Biochemist: The target is a surface-adhesin protein E-like domain-containing protein from Nitrosomonadales: MKKLLVALFFIMFSSNTLAEWVLVQAGKESNEYIDSATIQSSGNLVKMWSLTNISKNIKNIKLGEKSFTIKAIHEYDCKEHKSRALFIAWYNDYMGTGRIVRSSETPNAKWRNIKLDIRKASWKIACGK

The starting antibody Fv, with each chain numbered sequentially, is: VH: QVQLQESGPGLVAPSQSLSITCTVSGFSSTIPQDNWVRQPPGKGLEWLGMITWLDNTYYNSALKSRLSISKDNSKSQVFLKMNSLHTDDTARYYCARQKGDRLGYWGQGTTVTVSS VL: DIVLTQSPASLSASVGETVTITCRASGNSFSLLAWYQQKQGKSPQLLVYYNKRLADGVPSRFSGSGSGTQYSLKINSLQPDDFGSYYCQHLYGYTITFGGGTKLEIK

Structural biologist: All the structures and outcomes here are computed predictions, not measurements.

Biochemist: Light Tyr94, in CDR-L3, rests against target Gln25 and Ala26 and hydrogen-bonds to the latter's backbone. What does light Y94K do to the strength of the complex?

Structural biologist: It is predicted to weaken it greatly. No reliable binding pose emerges, which suggests that a flexible, charged lysine cannot replace tyrosine's ring and hydroxyl.

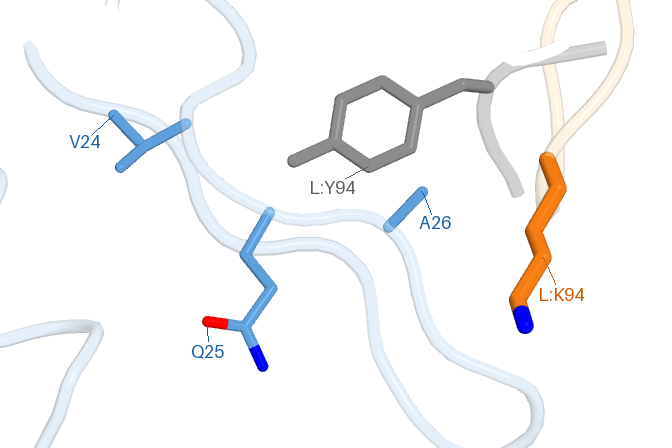
Light Y94K, with the old side chain gray, the new one orange, and target Val24, Gln25 and Ala26 blue. The close-ups each come from a single predicted structure, whose polar contacts are dashed; the description keeps to bonds found in a majority of the models.

Biochemist: Is the binder improved by light Y94A, at that same contact with target Gln25 and Ala26?

Structural biologist: It appears not; predicted binding is far worse, and the pose is again uncertain. Alanine probably leaves too little side chain to engage this stretch.

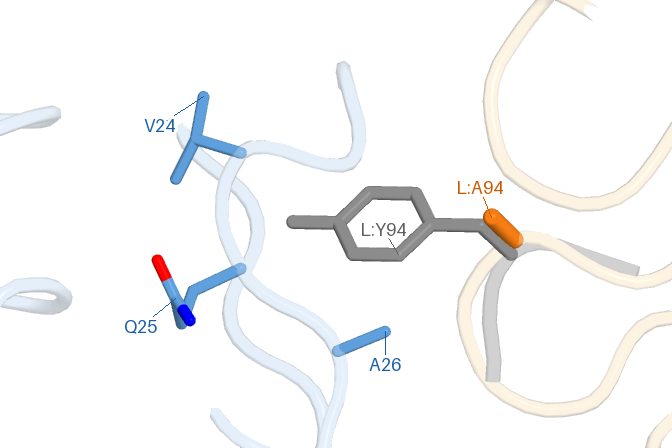
Light Y94A laid onto the earlier pose, with target Val24, Gln25 and Ala26.

Biochemist: Light Ser31, in CDR-L1, hydrogen-bonds to target Asn31. Could light S31N give a tighter hold?

Structural biologist: No, a much looser hold is expected, and the antibody cannot be placed with confidence. Asparagine can also form hydrogen bonds, but its larger amide may not fit here.

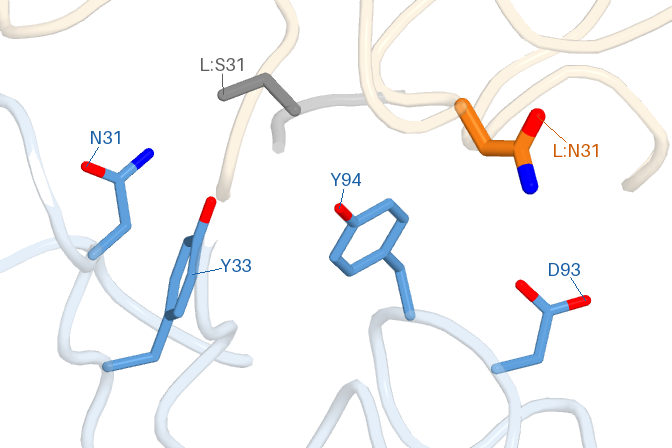
Light S31N with target Asn31, Tyr33, Asp93 and Tyr94.

Biochemist: Heavy Ile31, in CDR-H1, sits against target Val22 and Ile125. Does heavy I31L make the binder stick better?

Structural biologist: Yes, predicted binding improves, and this candidate becomes the running best. Leucine meets the same hydrophobic residues, so the contacts alone don't explain the gain. Its different branching may fit them more comfortably.

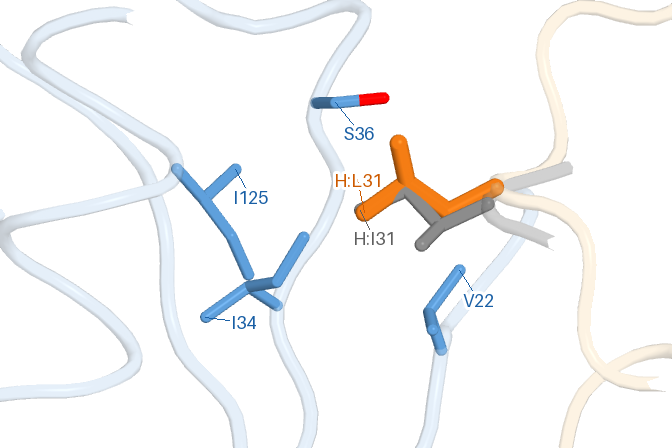
Heavy I31L with target Val22, Ile34, Ser36 and Ile125.

Biochemist: Light Phe30, in CDR-L1, touches target Lys28 through Asn31, Asn53 through Ser55, and Tyr94, and its backbone hydrogen-bonds to target Asn53. How does light F30N affect the complex?

Structural biologist: It weakens it in the prediction. Asparagine hydrogen-bonds to target Asn31 and the backbone of Gly27 and Ser30, but loses target Lys28, Asn53, Ile54 and Tyr94. The new bonds apparently don't make up for the ring's broad contact.

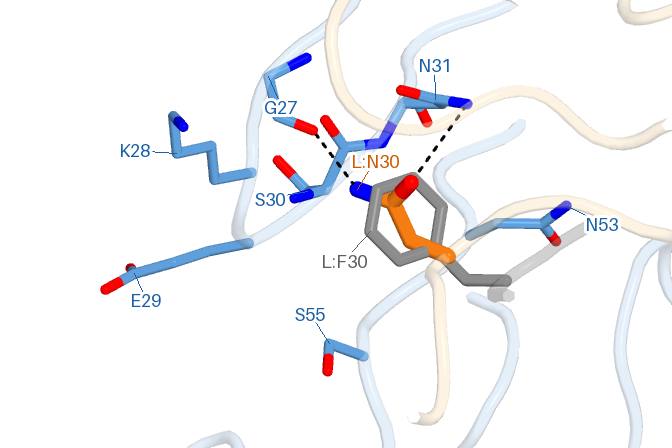
Light F30N with target Gly27 through Asn31, Asn53 and Ser55.

Biochemist: Heavy Thr52, in CDR-H2, has no consistent contact with the target. Is heavy T52L an improvement?

Structural biologist: It appears so; computed binding is stronger, and the edit joins heavy I31L in the running best. Leucine only grazes target Leu23, while heavy Leu54 gains contact with target Ala121. A more hydrophobic side chain may help the loop settle against the target.

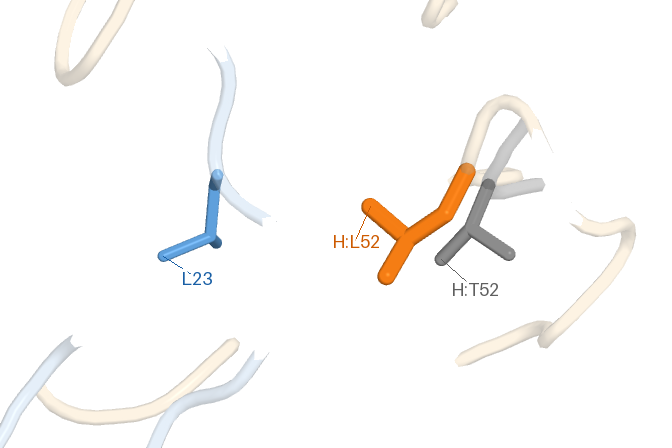
Heavy T52L with target Leu23.

Biochemist: Light Tyr50, in CDR-L2, lies against target Met95 and Thr97. Could light Y50R tighten the hold?

Structural biologist: No, the modelled hold is far looser, with no dependable pose. Methionine pairs well with aromatic rings, and a charged arginine is probably a poor substitute.

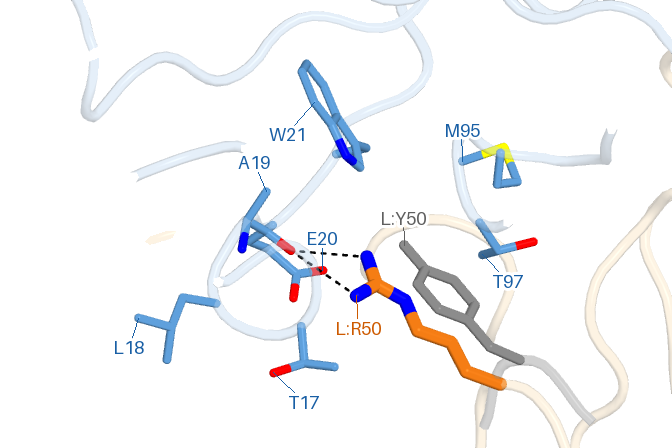
Light Y50R with target Thr17 through Trp21, Met95 and Thr97.

Biochemist: Heavy Asp101, in CDR-H3, just brushes target Tyr33 and Met95. Does the binder stick better with heavy D101S?

Structural biologist: No, predicted binding worsens. Serine keeps only a faint contact with target Tyr33, and light Tyr94 loses a contact it has with target Leu23 in the running best. Aspartate may matter indirectly, perhaps by shaping its loop.

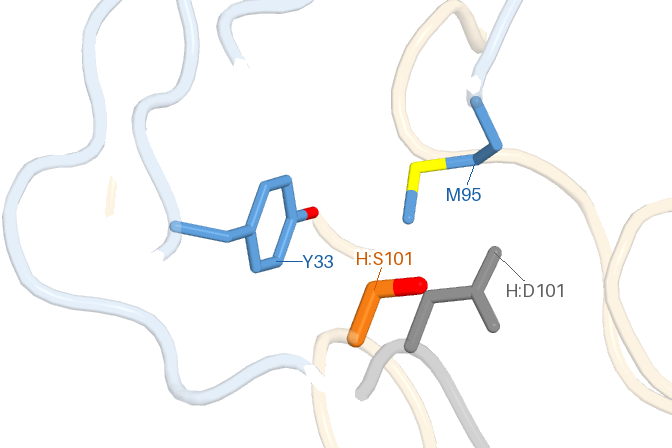
Heavy D101S with target Tyr33 and Met95.

Biochemist: What does heavy D101I, at the same spot beside target Tyr33 and Met95, do to the complex's strength?

Structural biologist: The computed strength falls sharply, and no trustworthy pose remains. If the loop depends on aspartate's carboxylate, small, polar serine might be a partial substitute and bulky, nonpolar isoleucine a much poorer one.

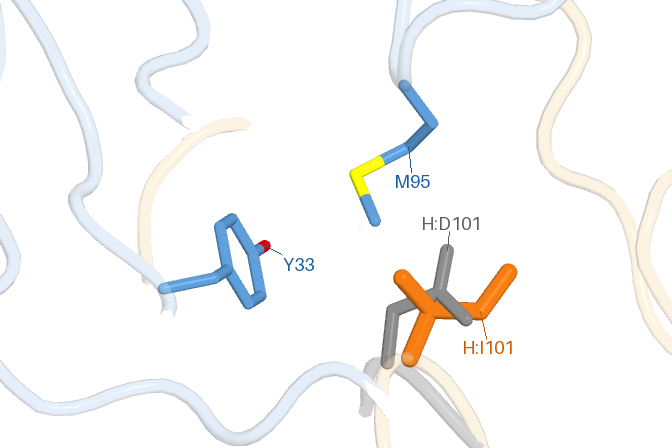
Heavy D101I with target Tyr33 and Met95.

Biochemist: In the running best, light Tyr94 touches target Leu23, Gln25 and Ala26, still hydrogen-bonding to the Ala26 backbone. Is the binder improved by light Y94L?

Structural biologist: It appears not; modelled binding is much worse. The pose shifts, putting leucine against target Gly27 and Lys28. CDR-H2 gains contacts, but heavy Gly100 loses its backbone hydrogen bond with target Trp21, and light Phe30 leaves target Lys28 and Glu29. Together with the lysine and alanine results, this suggests a need for tyrosine's ring, its hydroxyl or both.

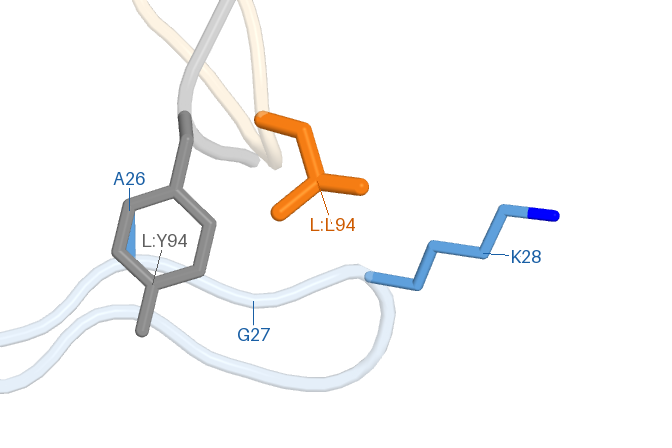
Light Y94L, with the old binder laid onto the new pose, beside target Ala26, Gly27 and Lys28.

Biochemist: Light Tyr49, in the framework, skims target Leu18. Could light Y49H give a firmer hold?

Structural biologist: No, a looser one is predicted. Histidine makes no lasting target contact. So faint a lost contact hardly explains the result, though tyrosine may also support the neighboring CDR-L2.

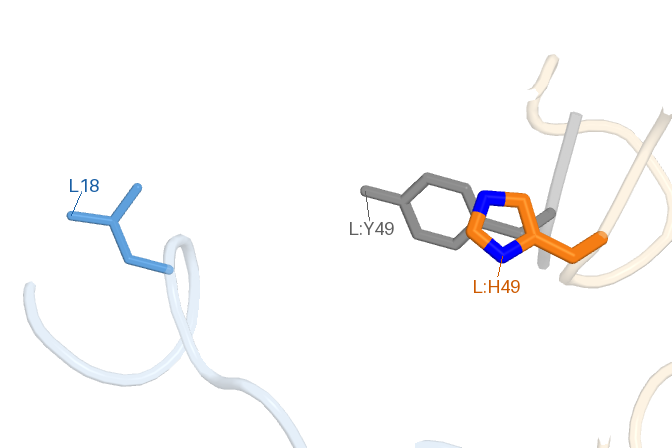
Light Y49H with target Leu18.

Biochemist: Light Leu32, in CDR-L1, nestles against target Tyr94 and Met95. Does light L32Y help the binder stick?

Structural biologist: No, binding is expected to worsen. Tyrosine keeps those contacts and adds hydrogen bonds to target Asp93 and the backbone of target Tyr94, but light Tyr50 loses target Thr97. The larger ring may crowd its neighbor, and the new bonds may not repay the cost of displacing water.

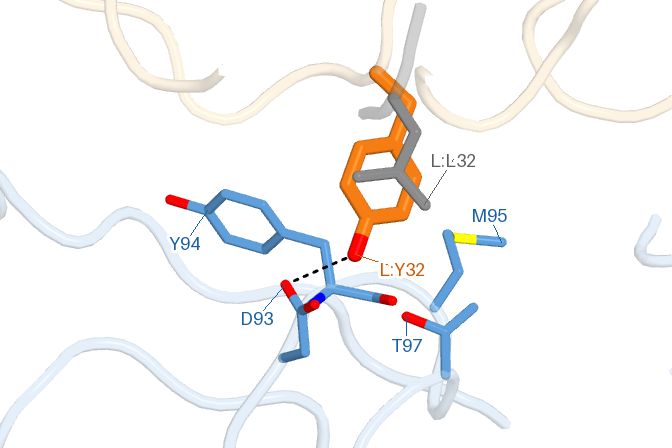
Light L32Y with target Asp93, Tyr94, Met95 and Thr97.

Biochemist: Heavy Gln33, in CDR-H1, now rests on target Val22. What does heavy Q33P do to the strength of the complex?

Structural biologist: It is predicted to strengthen it, so the edit enters the running best. Proline and heavy Met50 both meet target Leu23, heavy Leu52 reaches target Gln25, and heavy Trp53 meets target Lys124. Meanwhile, heavy Leu31 loses target Val22, and light Phe30 loses target Lys28 and Glu29. Nonpolar packing around target Leu23, perhaps helped by a stiffer loop, seems to outweigh those losses.

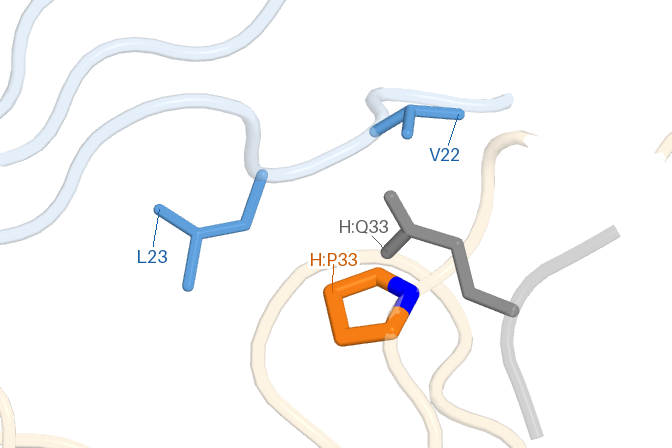
Heavy Q33P with target Val22 and Leu23.

Biochemist: Heavy Tyr58, in CDR-H2, leans on target Ala26 and hydrogen-bonds to its backbone. Could heavy Y58I make the hold tighter?

Structural biologist: No, the computed hold loosens. Isoleucine has no stable target contact, probably because it lacks tyrosine's reach and hydroxyl. Light Tyr94 picks up target Ala26, but light Tyr92 no longer rests against target Ser55.

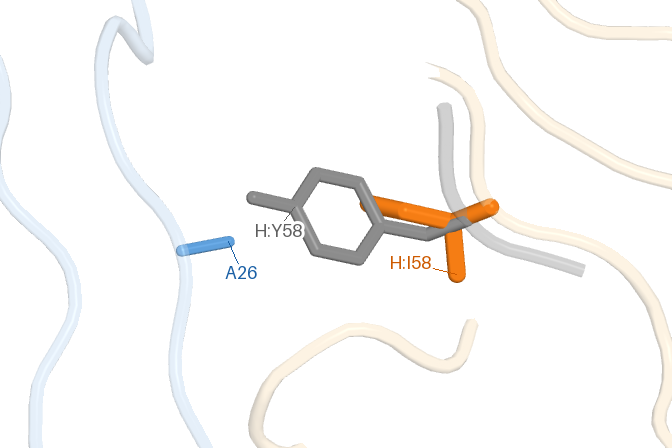
Heavy Y58I with target Ala26.

Biochemist: Which candidate is best overall?

Structural biologist: Heavy I31L/Q33P/T52L, with the light chain unchanged. It has a confidently modelled interface and is predicted to bind far better than the starting design: VH: QVQLQESGPGLVAPSQSLSITCTVSGFSSTLPPDNWVRQPPGKGLEWLGMILWLDNTYYNSALKSRLSISKDNSKSQVFLKMNSLHTDDTARYYCARQKGDRLGYWGQGTTVTVSS VL: DIVLTQSPASLSASVGETVTITCRASGNSFSLLAWYQQKQGKSPQLLVYYNKRLADGVPSRFSGSGSGTQYSLKINSLQPDDFGSYYCQHLYGYTITFGGGTKLEIK

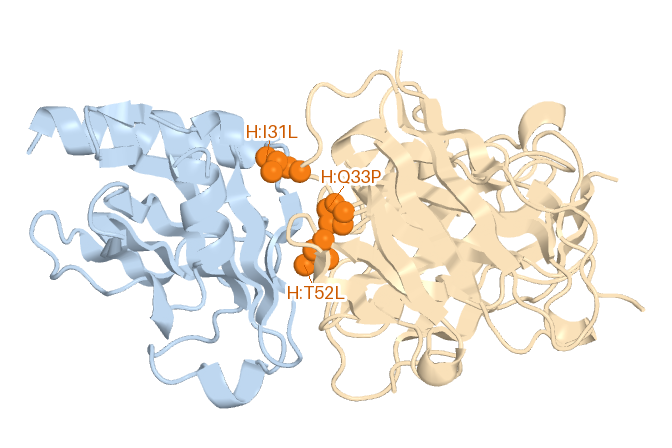
The final complex, with the target pale blue, the binder pale orange and the heavy I31L/Q33P/T52L side chains as orange spheres.

Biochemist: What does this target want from a binder?

Structural biologist: The predictions favor a nonpolar heavy-chain surface. Heavy Pro33, Met50 and Leu52 cover the target strand from Leu23 to Gln25, while heavy Leu31, Trp53 and Leu54 meet the target helix at Ala121, Lys124 and Ile125. Heavy Gly100 and Tyr58 hydrogen-bond to the target backbone at Trp21 and Ala26, respectively. Heavy Met50, Trp53, Leu54 and Gly100 are never varied, so their roles rest on contacts alone.

On the light chain, they favor mostly aromatic rings against the target's loops: light Phe30 on target Asn57 and Tyr94, light Tyr50 on target Met95 and Thr97, and light Tyr94 on target Gly27 and Lys28. At light position 32, beside target Tyr94 and Met95, they prefer leucine to tyrosine.

They argue against trading those rings or heavy Tyr58 for nonaromatic side chains, and against gaining hydrogen bonds at the expense of packing. They also favor keeping the small light Ser31, the framework's light Tyr49 and the acidic heavy Asp101, however modest their contacts look.